The binder covers a surface of the endoribonuclease YbeY that runs from a helix, across a sheet bearing both charged and nonpolar side chains, to a largely hydrophobic loop and the short helical stretch beyond it. All structures here are computed, and every change in binding is predicted rather than measured.

Target sequence: MTAAVTVDVQIASSVESIPDEKSIHSWIEEAIGSSGRAGESSREISVRVVDEEEGRTLNNQFRQKDKATNVLSFPAVGAGESGLPPELSQALGDIVICGPVVEREAAEQGKEVASHWAHLLVHGTLHLLGYDHEADVDANVMEKLETKILAARGIADPYTEQS

Starting binder: LKGISSKDDLLAYRIARLIVLYISLAGPSKEELDKVMDKLFKIYGNDVPSDEEFAEEIMQKVKDASGKSKKEKIEIIQEAILRRKLQ

Here is the predicted structure of the unmutated complex.
Amino acid sequence: MTAAVTVDVQIASSVESIPDEKSIHSWIEEAIGSSGRAGESSREISVRVVDEEEGRTLNNQFRQKDKATNVLSFPAVGAGESGLPPELSQALGDIVICGPVVEREAAEQGKEVASHWAHLLVHGTLHLLGYDHEADVDANVMEKLETKILAARGIADPYTEQS
Amino acid sequence: LKGISSKDDLLAYRIARLIVLYISLAGPSKEELDKVMDKLFKIYGNDVPSDEEFAEEIMQKVKDASGKSKKEKIEIIQEAILRRKLQ
Repeated sequence: MTAAVTVDVQIASSVESIPDEKSIHSWIEEAIGSSGRAGESSREISVRVVDEEEGRTLNNQFRQKDKATNVLSFPAVGAGESGLPPELSQALGDIVICGPVVEREAAEQGKEVASHWAHLLVHGTLHLLGYDHEADVDANVMEKLETKILAARGIADPYTEQS
Repeated sequence: LKGISSKDDLLAYRIARLIVLYISLAGPSKEELDKVMDKLFKIYGNDVPSDEEFAEEIMQKVKDASGKSKKEKIEIIQEAILRRKLQ
């Protein structure tokens, strides 16, 4: 297996809007490739899609917020600092997306649900690559990159409509 | 599994993915895998007791699953980790 980007998907939600694994892989690959932080080695990410109860529980257990959120990102620990073998440096980390929250947000914002999935997959991937949206300056950089990646496939700027 | 929080389940999934990846890329001995698994359990805070016998069990489960998808292998290893945690 020599793929430049590998995505492992675990579906733990019954929502019907979940993109197929090829689409999930394609968006993540696009985000990595467009970021300028792709590197030359193979990269590996996991995606877990959860329902609202699990999403709420995870957000509470990891972030102390007892409500579901759309995406949680868990960057991998760097191999050099942890003493882990260098092969594991290919792992960027894990994304958890709450399917019901994605659907609710898409409806509230008048967006096609497939477009909102794409945005959140890109958003979560950029977080694993070290982008941050805490400060306004950092958020602006990250949001522009997200918009560029989405536009390459004809998806409208998610931030002009209050995403 | 009974007694497993969502956090434990996710941490086991993350560790299982890394174990499967490492076995696939490095082809480790059981001694090498044992060391990596011990570090992974410490880093991710899953408090799973690990030893060479458990590492050998994990290697055997991956070998027995050779005809299955990567997803199925990960799920098999995830379950093994969770069951070990409950012991």

The binder's first helix spans this surface, its second meets the target loop around Leu84, and its fourth reaches the sheet near Asp8. Each round modifies the best design so far, called the parent, and is compared with it.

The first round introduces L10F and gives a far better predicted binder. In the binder's first helix, Leu10 sits among target Leu58, Phe62, Phe74 and Val96. Phe10 gives up Leu58, keeps the others and also reaches Arg48 and Asp94, suggesting that the larger ring fills this partly aromatic hollow more completely. Elsewhere, binder Tyr44 and Lys71 gain hydrogen bonds to the target backbone, while Tyr13 loses one and Asp9 loses its salt bridge to target Arg48. This variant becomes the parent.

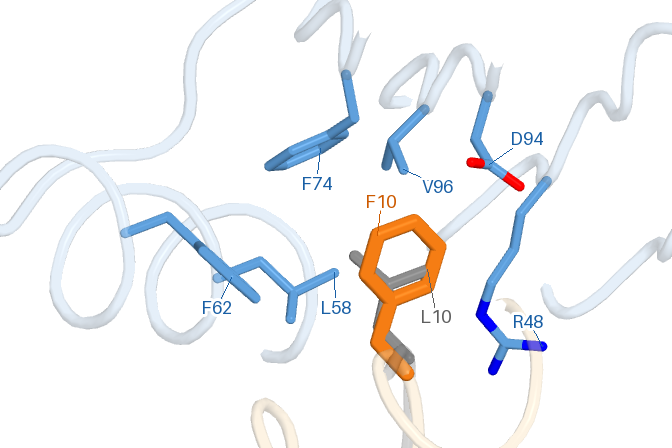
L10F, with the old side chain in gray, the new one in orange, and target residues including Phe62, Phe74 and Val96 in blue. Here and below, any dashes link polar atoms that lie close in one sampled model; the description keeps to bonds found in a majority of the models.

In the second round, Y22R is predicted to destabilize the complex severely. Tyr22, late in the first helix, rests against target Pro85 and Leu88. The variant cannot be placed reliably, so its contacts are unknown, but a flexible, charged side chain is plausibly a poor replacement for a ring on this nonpolar patch.

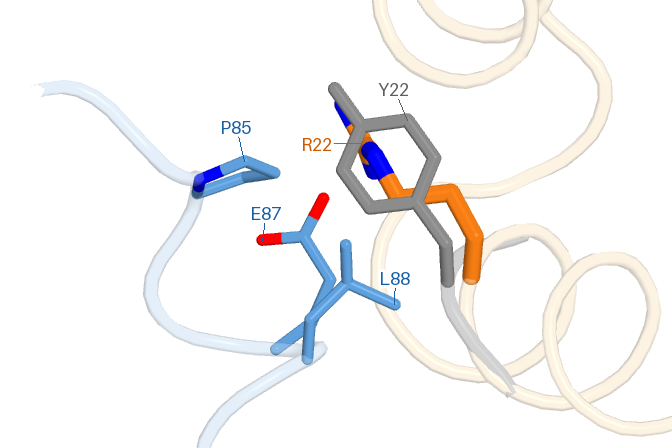
Y22R beside target Pro85, Glu87 and Leu88.

The third round pairs V36A with Y44F and comes out behind in the prediction. Both substitutions trim side chains on the second helix. Ala36 still touches target Pro85, and Phe44 still touches target Val77 but lacks the hydroxyl that bonded to its backbone. Binder Lys71 also loses its bond to the backbone of target Val9. Thinner packing, lost hydrogen bonding or both could be responsible.

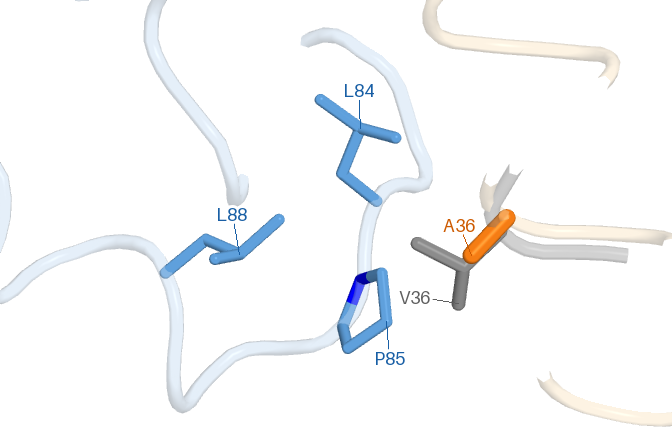
V36A beside target Leu84, Pro85 and Leu88.

K7I, in the fourth round, is predicted to be harmless but no improvement, so the parent stays. Near the start of the first helix, Lys7 lies against target Gln61 and Phe62, with a backbone hydrogen bond to Gln61. Ile7 loses that bond and settles against Thr57, Leu58 and Gln61. Binder Phe10 and Leu11 leave target Phe62, but Phe10 gains target Leu58 and binder Asp9 regains its salt bridge, so the exchanges may cancel.

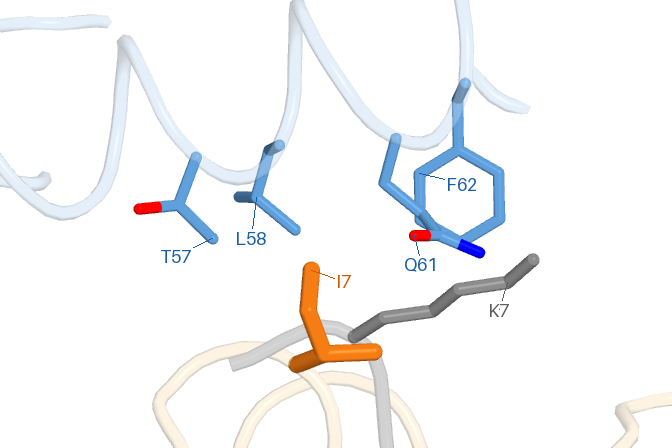
K7I with target Thr57, Leu58, Gln61 and Phe62.

The fifth round combines R17H and I43H, and the predicted effect is negative. From the middle of the first helix, Arg17 forms salt bridges with target Glu44 and Asp94. The shorter, mostly neutral histidine offers hydrogen bonds to Asp8 and Glu44 instead. On the second helix, His43 keeps the isoleucine's contact with target Val77 but not Leu84, and binder Tyr44 also detaches from Val77. A charged site and a hydrophobic one are disturbed together, so the cost cannot be assigned to either.

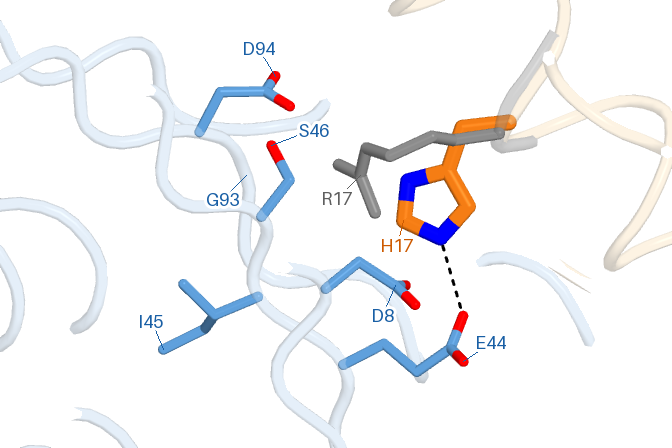
R17H facing target Asp8, Glu44, Ser46 and Asp94.

With S6T and R17Y, the sixth round yields a much poorer predicted binder. In the parent, Ser6 lies in the loop before the first helix and touches target Thr57 and Leu58. The variant has no dependable modelled position. Removing the positive charge of Arg17 from an acidic site is a likely cause, although the threonine may contribute.

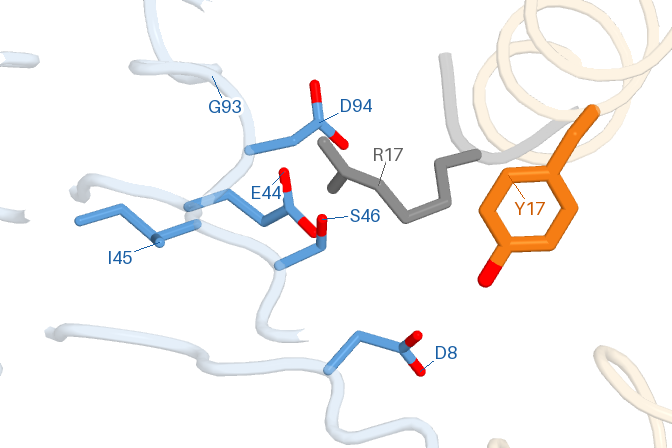
R17Y, laid onto the parent's pose, near target Asp8, Glu44 and Asp94.

The seventh round, F10I with R17F, is predicted to be very harmful. Here too, the arrangement of the complex is too uncertain to read contacts from. Isoleucine removes the ring favored in the first round, and phenylalanine can form none of the salt bridges of binder Arg17. Either loss might account for the result.

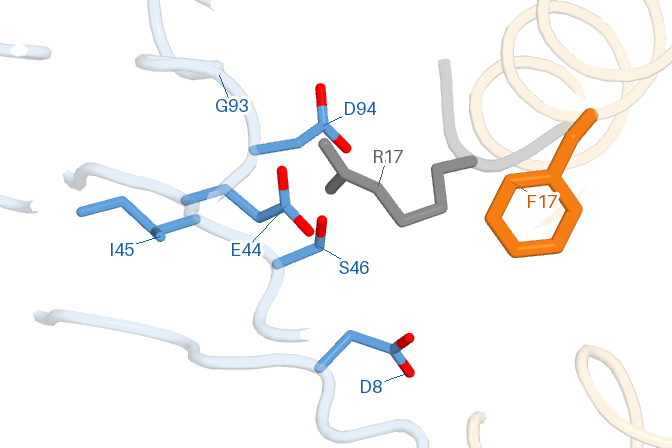
R17F, superimposed on the parent's pose, with target Asp8, Glu44 and Asp94.

In the eighth round, S6E and K7M together are predicted to destabilize the complex. Glu6 hydrogen-bonds to target Thr57 but brings a negative charge close to Glu53 and Glu54, where repulsion is plausible. Met7 preserves the lysine's packing against target Gln61 and Phe62 without the backbone hydrogen bond. Further along, binder Arg14 loses its bond to the backbone of target Phe74, so the cost need not be local.

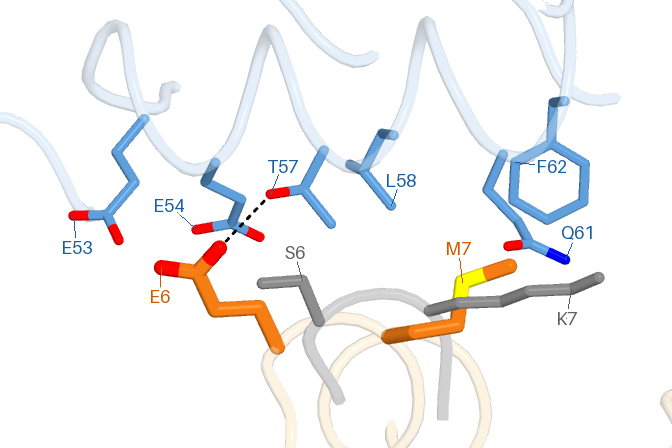
S6E and K7M along target Glu53, Glu54, Thr57, Gln61 and Phe62.

The ninth round makes S6I and K70R, with an essentially neutral predicted effect. Ile6 adds target Glu54 to the serine's contacts. On the fourth helix, Arg70 maintains the lysine's salt bridge with target Glu44 and also touches Thr6. The existing interactions survive, the added ones bring no evident benefit, and neither substitution is kept.

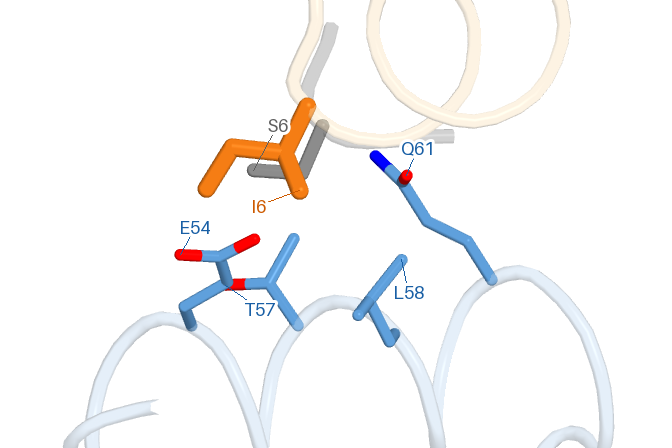
S6I beside target Glu54, Thr57 and Leu58.

S6K alone, in the tenth round, comes out level with the parent in the prediction and is not carried forward. Lys6 retains target Thr57 and trades Leu58 for Glu54. It forms no salt bridge with that glutamate, which may be why the complementary charge earns nothing.

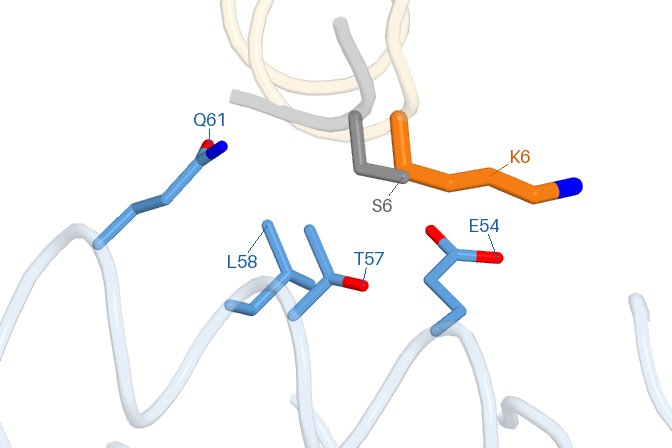
S6K near target Glu54, Thr57 and Gln61.

The eleventh round joins A26Y to V36F and falls far behind in the prediction. Locally, both rings add contacts. Ala26, late in the first helix, touches only target Glu87, whereas Tyr26 also hydrogen-bonds to it and reaches Pro85. Phe36 spreads from target Pro85 to Leu84 and Leu88. However, binder Arg17 loses its links to target Glu44 and the Gly93 backbone, and binder Leu18 leaves target Leu88. The added bulk may lever the first helix out of position.

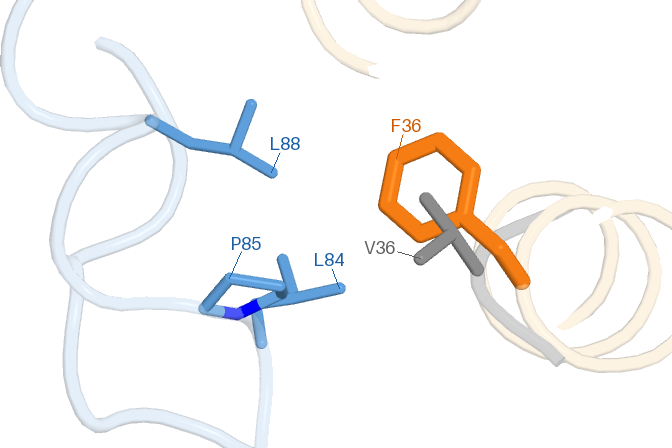
V36F against target Leu84, Pro85 and Leu88.

In the twelfth round, L21K and N46L are together predicted to stabilize the complex. On the first helix, Lys21 keeps the leucine's contact with target Leu88 and adds a salt bridge to Glu44. A hydrocarbon stem with a charged tip seems well suited to this border between nonpolar and acidic surfaces. Binder position 46, in a loop, makes no lasting contact before or after, so Lys21 is the likelier contributor, though no variant separates them. Binder Ile4 also gains contact with target Glu54, and binder Tyr13 with target Arg48. Both substitutions pass into the new parent.

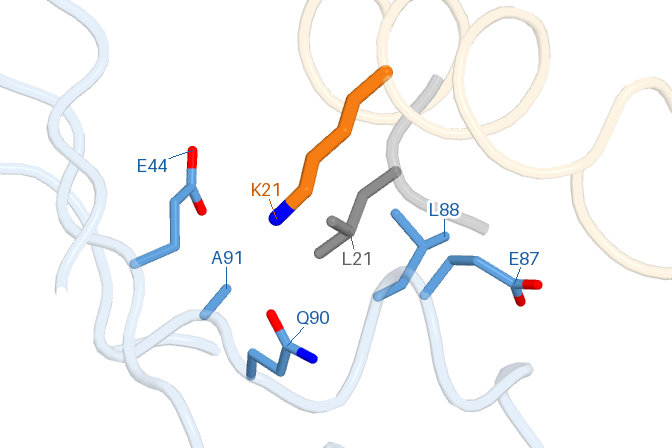
L21K with target Glu44, Leu88 and Gln90.

The thirteenth round, Y13D with I43M, has a strongly negative predicted effect. On the first helix, Tyr13 lies over target Gln10 and Arg48, whereas the small, acidic Asp13 only hydrogen-bonds to Gln10. Binder Arg17 also loses its salt bridge to target Glu44. Met43 touches the same target residues as the isoleucine, Val77, Ser82 and Leu84, which points toward position 13 without proving it responsible.

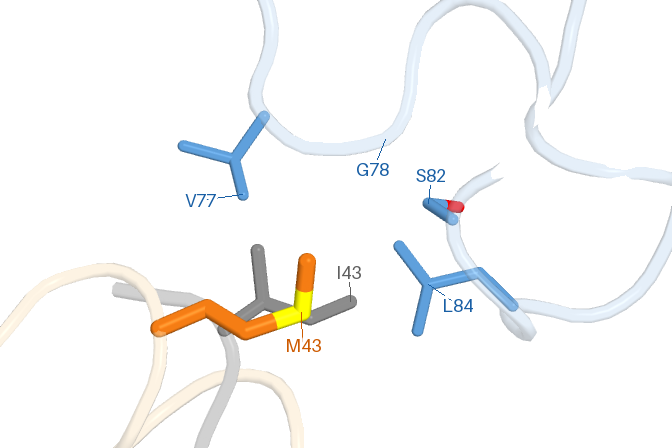
I43M among target Val77, Ser82 and Leu84.

S6V, in the fourteenth round, produces a far poorer predicted binder. In this parent, Ser6 only grazes target Thr57 and Gln61. Val6 engages Glu54, Thr57 and Leu58, while binder Ile4 leaves target Glu54, binder Tyr13 leaves target Arg48, and binder Arg17 loses a hydrogen bond to target Ser46. Isoleucine made the same local contacts without apparent penalty in the earlier parent. The new background may matter, but the contacts do not explain so large a drop.

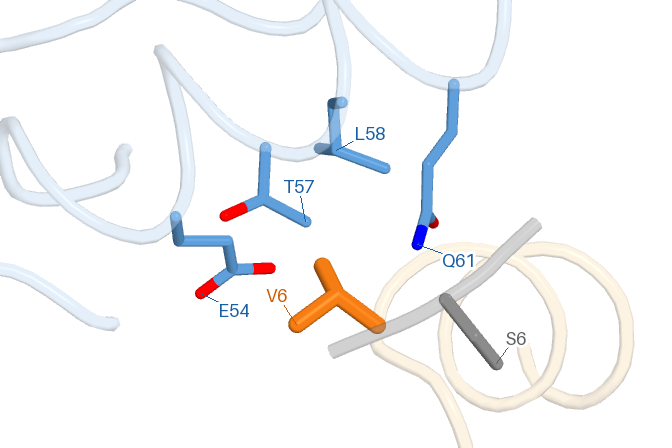
S6V next to target Glu54, Thr57 and Leu58.

The fifteenth round introduces K7W and F10W, which are predicted to destabilize the complex greatly. Trp7 adds target Leu58 and Phe74 to the lysine's contacts but loses the backbone bond to Gln61. Trp10 gains target Arg48 and Asp94 and loses Phe62, from which binder Leu11 also separates. Two indole rings a helical turn apart may be more than the hollow can hold without shifting the helix.

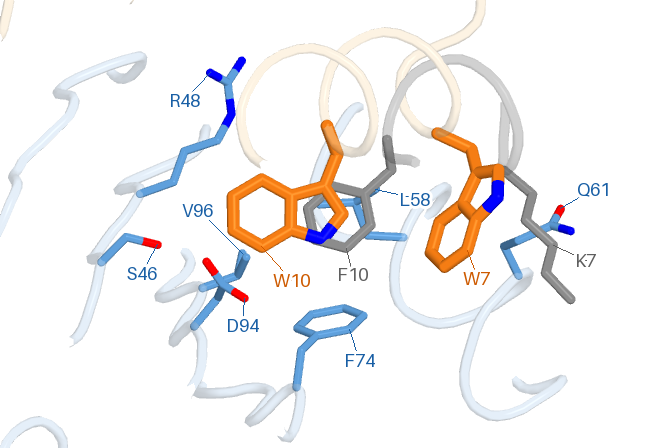
K7W and F10W with target Arg48, Leu58, Gln61, Phe74 and Val96.

The best design overall is that of the twelfth round. It carries L10F, L21K and N46L, has a confidently modelled interface, and is a far better predicted binder than the starting design.

Final binder: LKGISSKDDFLAYRIARLIVKYISLAGPSKEELDKVMDKLFKIYGLDVPSDEEFAEEIMQKVKDASGKSKKEKIEIIQEAILRRKLQ

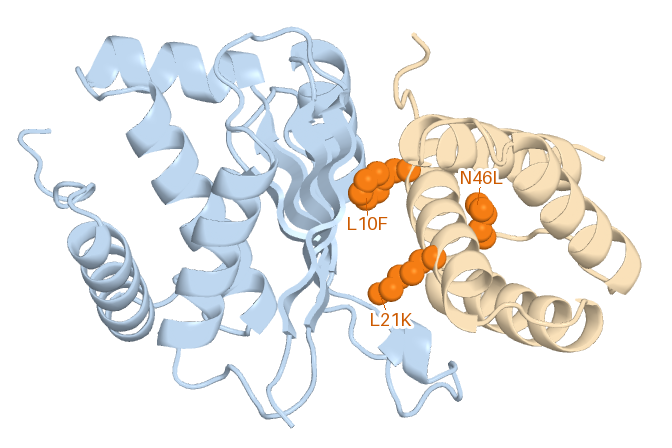
The whole final complex, with the target in pale blue, the binder in pale orange, and the side chains changed by L10F, L21K and N46L as orange spheres.

The predictions favor a binder whose first helix matches each part of the YbeY surface in turn. The clearest preference is for phenylalanine at position 10, against target Leu58, Phe62, Phe74 and Val96. The target's acidic Asp8, Glu44 and Asp94 appear to call for long, positive side chains, supplied by binder Arg14, Arg17 and Lys21, although Arg14 is never varied. On either side, the favored design keeps Tyr13 over the sheet and Tyr22 against target Pro85 and Leu88. Its second helix meets the target loop with medium-sized hydrophobic residues, Val36 and Ile43, supported by Tyr44.

Binder positions 6 and 7 tolerate some substitutions, but none tried improves predicted binding, and valine at 6 is costly in the best design. Arginine at 22 is also best avoided. On the less direct evidence of paired substitutions, so are removing the charge at 17, placing acids at 6 or 13, trimming 36 and 44, and crowding large rings into 26 and 36 or tryptophans into 7 and 10. On this surface, extra local contacts seem worth little when they disturb the seating of the first helix.